# Nanobody swaps against a Sulfolobaceae BACK domain-containing protein

The target is a BACK domain-containing protein from Sulfolobaceae.

Target sequence: MELCQRCNKREAKYIVGGRRLCETCARDEIVKRVRKEIHNSKMFSFKDKVVIIVPDNLNQLAEILSQIVGKACYTCKLQIDKVNIKTEINTDSNINDYIWKIIMYSKSLADYKVKILPFPSNFFLAYLLYSVSTKDYSYINYVTSYKLLSDGTRFFIPLYSISLLELNAFGEIKEISFNDEIFDAIFRWVNTQLAENYELFHTFIASTSLFNSARCKSCDAFIESGEYCARCKRTLTSPFPPY

Starting nanobody, numbered sequentially along the chain: QVQLQESGGGLVQPGGSLRLSCAASGFLFGNFNMYWVRQAPEKGLEWVSTIQAIGDKTYYKDSVKGRFTVSRDNAKNTLYLQMNSLKPEDAAQYYCAKIDFSDLDPYKINIDSLYRGQGTQVTVSS

Folding the sequences together gives this model.
């Protein structure tokens, strides 16, 4: 029986921050990490009205995230709602369409100060590799723990630096699919790599950089030219029906 | 939560006029295209007019061009439709609408992609 590397009292069952911890210490370390990020970002004020965006493929992560944020900011007395978004896409869609849908839905929720997204570090590492593999960098500037759009929309990603392996302390995490064959293959590979090497995420994130490019005025995607990306043009600037 | 409340419908004689209003709340009204759609008895939902979020551009179904005018007041979160020279074929339930991003296919944006209010009835009778 291996003892928890933090308390030295209970059996070690989970890996968090490269250490083998018992359930209690593993959960506490994750909550403390999120509390620090909330504090450093100045993300929440007392009794703020906020919303967790729940893509239908991430229901389990959104539930875990709700628990973590509730504990990390207990004294904040946040008014936390959850809203579902249907993320099923057809065979012509990709992960950038998935991200776009989430961004645009989030922008439509004016009643909430902060939109909280349930993406773990695995997603962002996979997205970086996906972007390089496909040469489509549309949302690489969303590889961050928080983002503010020009219209005042605020995103917060409290699990940004927390892996699926670490989140197992809150319950066994079922396999996740995004219905993008290329992204899902990369995501599965990333999940095995982050299980073996916690530091891999920090190394890759530290190496990200982008040159100054035109950006969509609505969703902030990188674009070659103009004011709006093709997806936003279809919905925001074109006559109806957009075609 | 998004809410759209239409008003201003009623009974009017052919050639008459009505002004529809739509009170919007729960979203950043000025950031989104707004639409008027209508549904006549035994008919499907039909697009009538669009006003762009950015710029002053307006668009109309051919059968209402020159008779209908769409406008918006972003300070009041209100969409308007001025309907002049009304014809019997304009009689319908009129809906204020915006794109529903909670269940959207960005490659198949059509009239079924809209979130709409409860509507207001326009009746044209001689």
């Amino acid at each position: 029986m291996e003892l928890c590397q933090r308390c030295n009292k209970r059996e070690a069952k989970y890996i968090v921050g490269g250490r083998r911890l018992c359930e209690t210490c593993a959960r506490d370390e994750i909550v403390k990490r999120v509390r620090k990020e909330i504090h450093n970002s100045k993300m929440f004020s007392f009794k703020d009205k906020v919303v967790i965006i729940v893509p239908d493929n991430l229901n389990q992560l959104a539930e875990i995230l709700s628990q973590i944020v509730g504990k990390a900011c207990y004294t904040c007395k946040l008014q936390i709602d959850k809203v579902n978004i249907k993320t099923e896409i057809n065979t012509d869609s990709n992960i950038n369409d998935y991200i776009w849908k989430i961004i645009m839905y989030s922008k439509s929720l004016a009643d909430y100060k902060v939109k909280i997204l349930p993406f773990p570090s695995n997603f962002f590492l996979a997205y970086l590799l996906y972007s390089v593999s496909t040469k489509d960098y549309s949302y690489i500037n969303y590889v961050t723990s928080y983002k503010l759009l020009s219209d005042g929309t605020r995103f917060f990603i409290p699990l940004y630096s927390i892996s699926l392996l670490e989140l197992n302390a809150f319950g066994e995490i079922k396999e996740i699919s995004f219905n993008d064959e290329i992204f899902d293959a990369i995501f599965r590979w990333v999940n095995t790599q982050l299980a073996e090497n916690y530091e891999l995420f920090h190394t890759f994130i530290a190496s990200t950089s982008l040159f100054n490019s035109a950006r969509c005025k609505s969703c902030d995607a990188f674009i070659e030219s103009g004011e709006y990306c093709a997806r936003c043009k279809r919905t925001l600037t074109s006559p109806f029906p957009p075609y | 939560q998004v809410q759209l409340q239409e008003s201003g419908g009623g009974l009017v004689q052919p050639g008459g006029s009505l002004r529809l209003s739509c009170a919007a709340s729960g979203f950043l009204f000025g950031n989104f295209n707004m639409y008027w759609v209508r549904q006549a008895p035994e008919k499907g939902l039909e697009w009538v007019s669009t006003i762009q979020a950015i710029g002053d551009k307006t668009y109309y179904k051919d059968s209402v061009k020159g008779r209908f005018t769409v406008s918006r007041d972003n300070a009041k979160n209100t969409l308007y439709l001025q309907m002049n020279s009304l014809k019997p074929e304009d009689a319908a339930q009129y809906y204020c609408a915006k794109i529903d991003f909670s269940d959207l296919d960005p490659y198949k944006i059509n009239i079924d992609s809209l979130y709409r209010g409860q509507g207001t009835q326009v009746t044209v009778s001689s």

All structures here, and the effects judged from their interfaces, are computed rather than measured.

## The target's tail and the helix around W100

The starting nanobody is the first reference, the best design so far against which a variant is compared. Its Y35, in CDR1, rests against target F240. What does the swap Y35Q do?

Prediction: It is expected to hurt greatly. The model finds no reliable placement for the variant, so there are no new contacts to read. A flexible, polar glutamine probably cannot replace the packing of one aromatic ring against another.

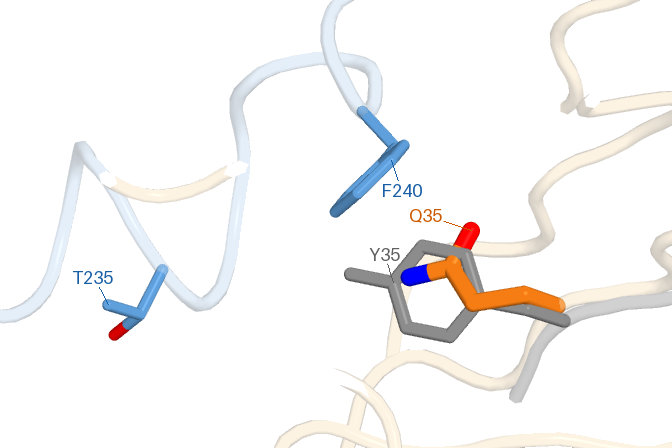
Y35Q beside target T235 and F240, with the old side chain gray, the new one orange and target residues blue. The close-ups each come from a single predicted structure, whose polar contacts are dashed; a bond that most other predictions lack is treated as absent in the text.

In CDR3, binder F101 lies against target W100, M104, Y105 and T235. How does F101M fare?

Prediction: The swap is computed to be unfavorable, and the binding geometry becomes uncertain. Methionine is also hydrophobic, which suggests that this aromatic-rich patch prefers the flat, rigid shape of a ring.

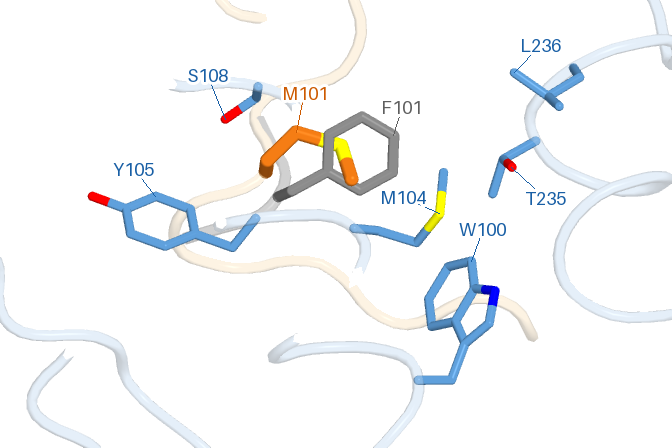
F101M among target W100, M104, Y105 and T235.

Binder T50, in CDR2, touches target F240. What follows from T50W?

Prediction: The variant is less likely to bind, by the model, and has no dependable pose. Tryptophan may be too bulky for the space beside the target's C-terminal tail.

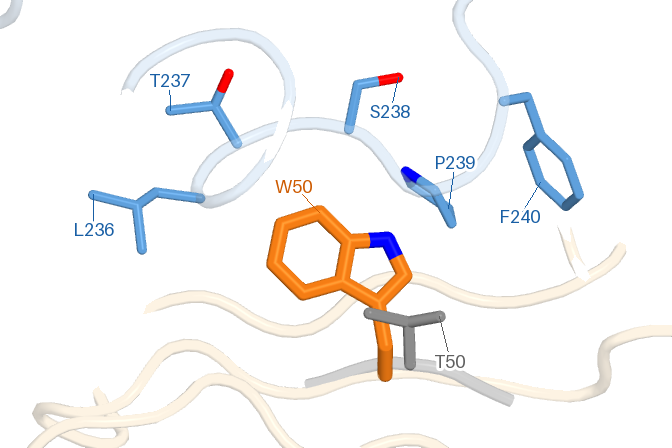
T50W next to the target stretch from L236 to F240.

Binder P106, in CDR3, sits against target W100. What is the effect of P106F?

Prediction: It is expected to help greatly, and this variant becomes the reference. F106 reaches target E88, I89, D97, Y98 and K101. Elsewhere, binder V2 meets target S108 and binder L28 gains packing and a backbone hydrogen bond with target K107, though some other CDR1 contacts disappear. The larger ring probably buries more surface, and removing proline may also let the loop settle differently.

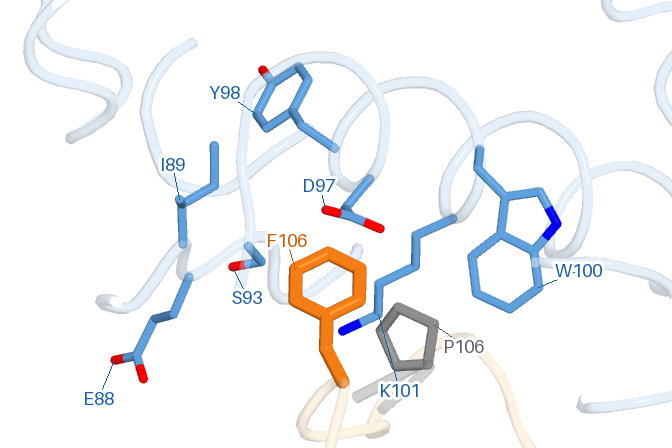
P106F with target E88, I89, D97, Y98, W100 and K101.

In CDR2, binder Q52 touches target T237 and hydrogen-bonds to its backbone. What happens with Q52T?

Prediction: The swap is predicted to be severely damaging, leaving no trustworthy pose. Threonine can form hydrogen bonds too, but is probably too short to make this one.

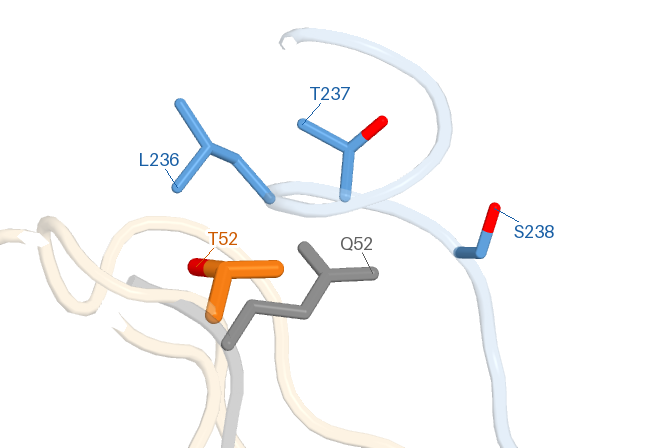
Q52T near target L236, T237 and S238.

## CDR1 by target K107, and the other binding loops

In CDR1, binder L28, N31 and F32 all contact target K107. L28 also shares a backbone hydrogen bond with it and touches target D151. How does L28M+N31Q+F32Q compare with the reference?

Prediction: It is far less likely to bind, by the model, which cannot settle on a complex. Losing the leucine and the aromatic ring may loosen packing along the lysine's hydrocarbon stem, but no single swap can be blamed.

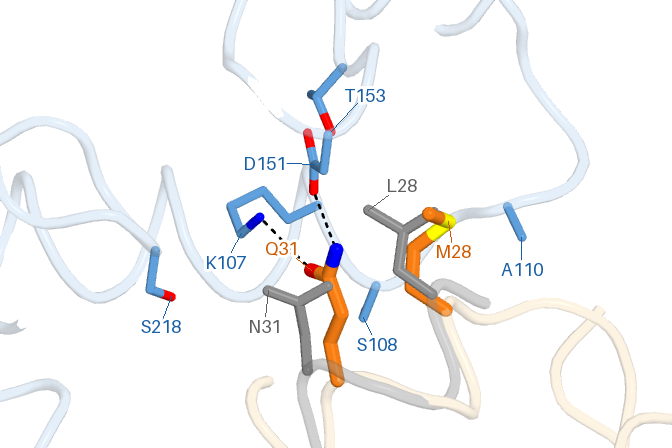
L28M and N31Q near target K107, S108, A110 and D151.

Binder G26, in CDR1, makes a backbone hydrogen bond with target A110. Binder L28 lies by target K107 and D151, and L114, in CDR3, meets target P241. What does G26E+L28T+L114W do?

Prediction: The combination is computed to be highly unfavorable, and its contacts cannot be assigned. Possible causes include lost glycine flexibility, a shorter side chain at 28 and crowding by tryptophan.

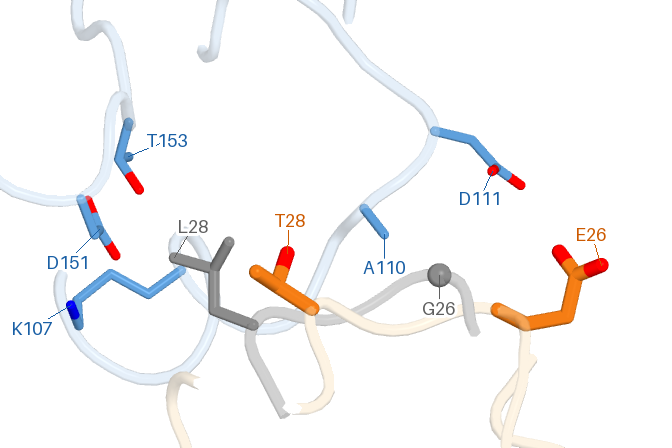
G26E and L28T with target K107, A110, D111 and D151.

Binder Y35 now contacts target F240 and P241. In CDR3, S102 touches target Y105 and bonds backbone to backbone with target K86, as binder K108 does with target Y243. What comes of Y35V+S102D+K108W?

Prediction: These swaps are expected to hurt badly, and no reliable complex emerges. Removing the ring at 35 is already costly in Y35Q and may be so again, although the added charge at 102 or bulk at 108 could contribute.

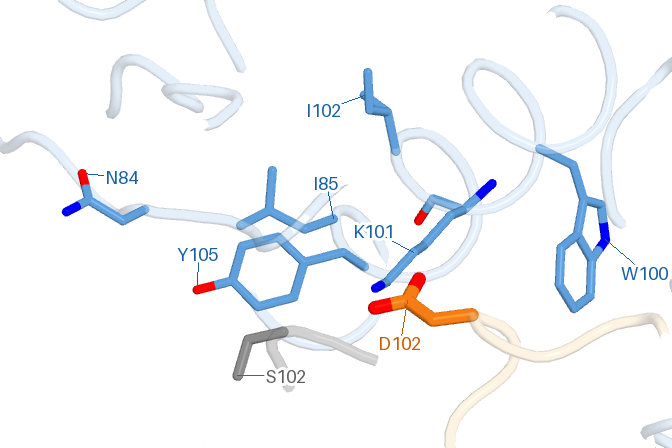
S102D laid onto the reference's pose, near target N84, I85, K101 and Y105.

Binder N31 touches target K107, while binder T50 now contacts target P239 and hydrogen-bonds to its backbone. Binder F106 covers the patch around target I89 and Y98. How does N31S+T50Y+F106Y turn out?

Prediction: It is predicted to be very damaging. Yet S31 hydrogen-bonds to target D151, Y50 bonds to the backbone of target S238 and lies along the tail, and Y106 contacts target I89, S93, D97, Y98, W100 and K101. These contacts do not explain the loss. A large ring at 50 is one suspect, given T50W.

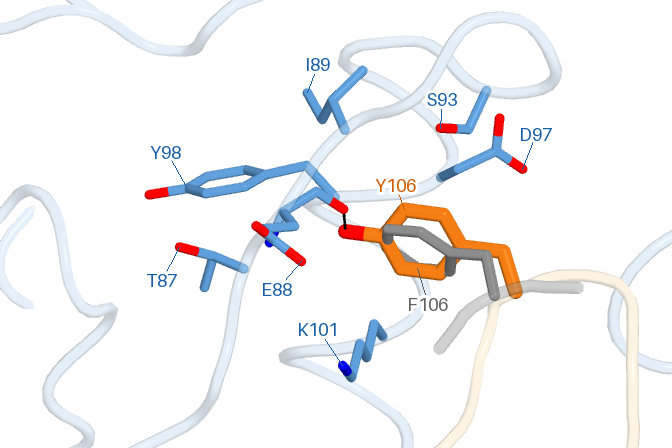
F106Y among target I89, S93, D97, Y98 and K101.

Binder L28 rests against target K107 and D151, with a backbone bond to the former. What does L28E do alone?

Prediction: The model finds binding much less likely and gives no clear pose. Although glutamate could pair with the lysine, it probably sacrifices nonpolar packing and may be repelled by the aspartate.

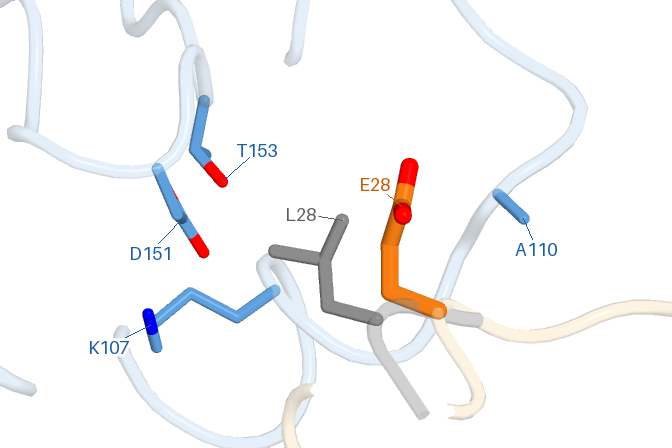
L28E beside target K107, A110, D151 and T153.

Binder F27, in CDR1, contacts target S108, and A53, in CDR2, grazes target L236. Binder S102 meets target K86 and Y105. What is the result of F27V+A53L+S102N?

Prediction: The variant is computed to be unfavorable. L53 settles against target L236, and N102 hydrogen-bonds with target K86 and K101 while still touching Y105. However, V27 only brushes target S108 and A110, binder V2 leaves S108, and binder L28 loses its hold on target K107. Loosening around CDR1 may outweigh the contacts gained.

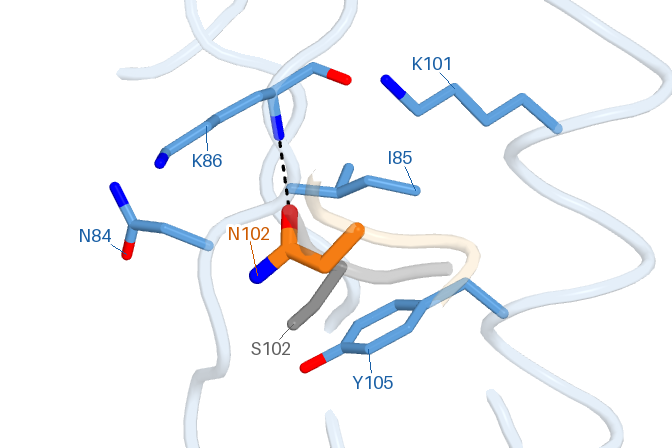
S102N with target K86, K101 and Y105.

Binder L28 lies against target K107 and D151, binder Q52 bonds to the backbone of target T237, and binder L114 touches target P241. What about L28N+Q52R+L114F?

Prediction: This set is expected to hurt severely, with no dependable placement on the target. The result fits a preference for leucine at 28 and glutamine at 52, though it separates none of the three effects.

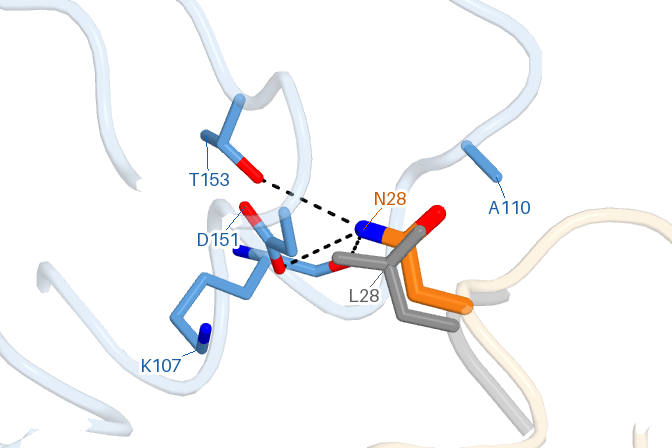
L28N near target K107, A110 and D151.

## CDR3 and CDR2 between helix and tail

The reference still carries only P106F, and its F101 contacts target W100, M104 and Y105. What does F101Y change?

Prediction: The swap is predicted to be advantageous and joins the reference. Y101 keeps those partners and adds target T235, while binder Y107 comes against target W100. Tyrosine probably preserves the ring packing that methionine cannot supply, with its hydroxyl extending the reach.

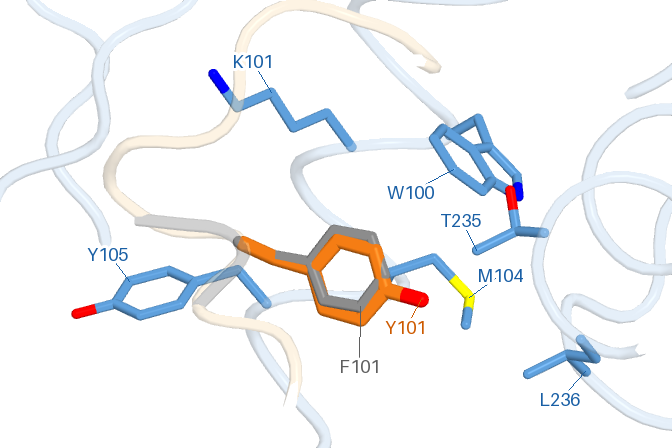
F101Y among target W100, M104, Y105 and T235.

Binder Q52 retains its bond to target T237. In CDR3, N110 and I111 skim target F240, with I111 also grazing target P242 and Y243. How does Q52T+N110T+I111L fare?

Prediction: It is computed to be unfavorable. T52 touches target T237 without the hydrogen bond, T110 has no stable partner, and L111 rests on target F240. Binder I54 also loses target Y228, L236 and T237. Since Q52T hurts alone, a weakened CDR2 is a plausible cause.

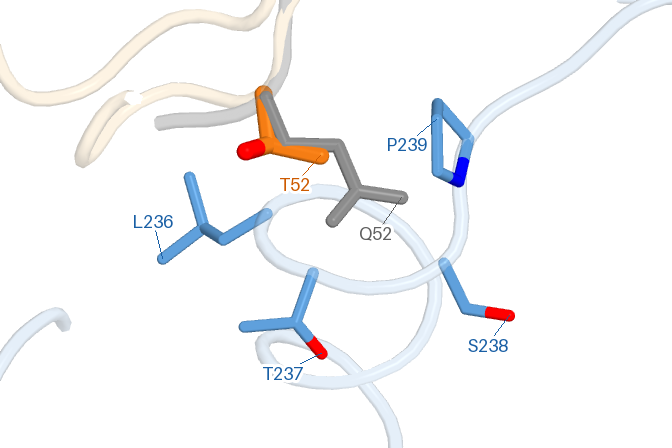
Q52T alongside target L236, T237, S238 and P239.

In CDR3, binder L104 hydrogen-bonds through its backbone to target K101, binder I109 contacts target F240, and binder I111 only brushes the tail. What does L104F+I109Q+I111L do?

Prediction: The variant is more likely to bind, by the model, and becomes the reference. F104 keeps the backbone bond and adds packing against target W100 and K101. Q109 stays on target F240, and L111 meets target P241. Binder N33 gains a bond to the backbone of target S238, while binder F106 trades target E88, I89 and S93 for R234. The new ring may supply the benefit, but the three swaps are not separated.

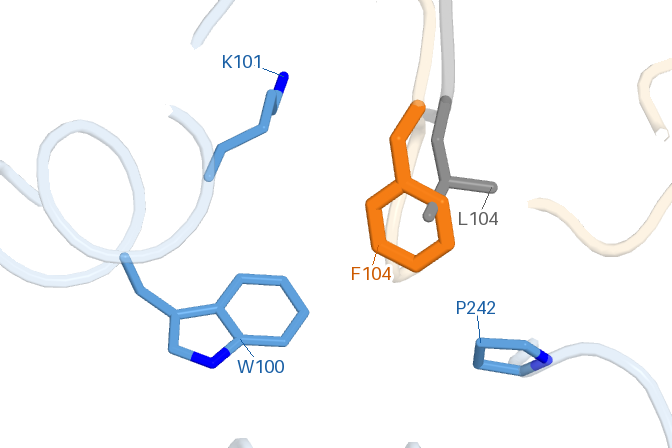
L104F with target W100, K101 and P242.

Binder F104 now lies against target W100 and K101. What is the effect of F104Q?

Prediction: It is expected to hurt, so the reference stands. Q104 contacts target K86 instead, while binder S102 loses its backbone bond to that lysine and binder D103 loses its packing there. A hydrophobic residue at 104 probably helps hold this part of CDR3 in place.

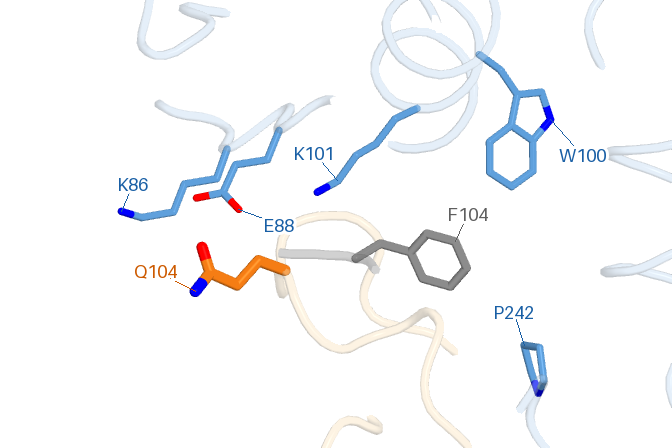
F104Q near target K86, E88, W100 and K101.

## The whole interface

The best design overall carries F101Y+L104F+P106F+I109Q+I111L. Its interface is modelled with confidence, and it is predicted to be far more likely to bind than the starting nanobody.

Final sequence: QVQLQESGGGLVQPGGSLRLSCAASGFLFGNFNMYWVRQAPEKGLEWVSTIQAIGDKTYYKDSVKGRFTVSRDNAKNTLYLQMNSLKPEDAAQYYCAKIDYSDFDFYKQNLDSLYRGQGTQVTVSS

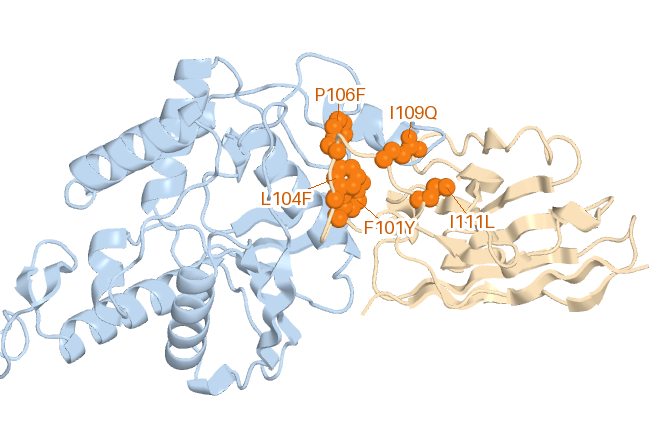
The final complex, with the target pale blue, the binder pale orange and side chains that differ from the start as orange spheres.

The predictions favor an aromatic CDR3. Binder position 101 does best with tyrosine against target W100, M104 and Y105, and 104 prefers phenylalanine to glutamine beside target W100 and K101. Phenylalanine at 106 gives the largest computed gain, although its partners shift as the loop changes.

Along the target's tail, the model favors a ring at binder position 35 against target F240, a small residue such as threonine at 50, and glutamine at 52 to reach the backbone of target T237. Near target K107 and S108, it favors leucine at binder position 28. Keeping binder G26, F27, F32 and S102 also looks prudent, though they are changed only in combinations.

The swaps to avoid, by these predictions, are those that remove the rings at 35 or 101, put negative charge at 28, add bulk at 50, shorten 52 or make 104 polar.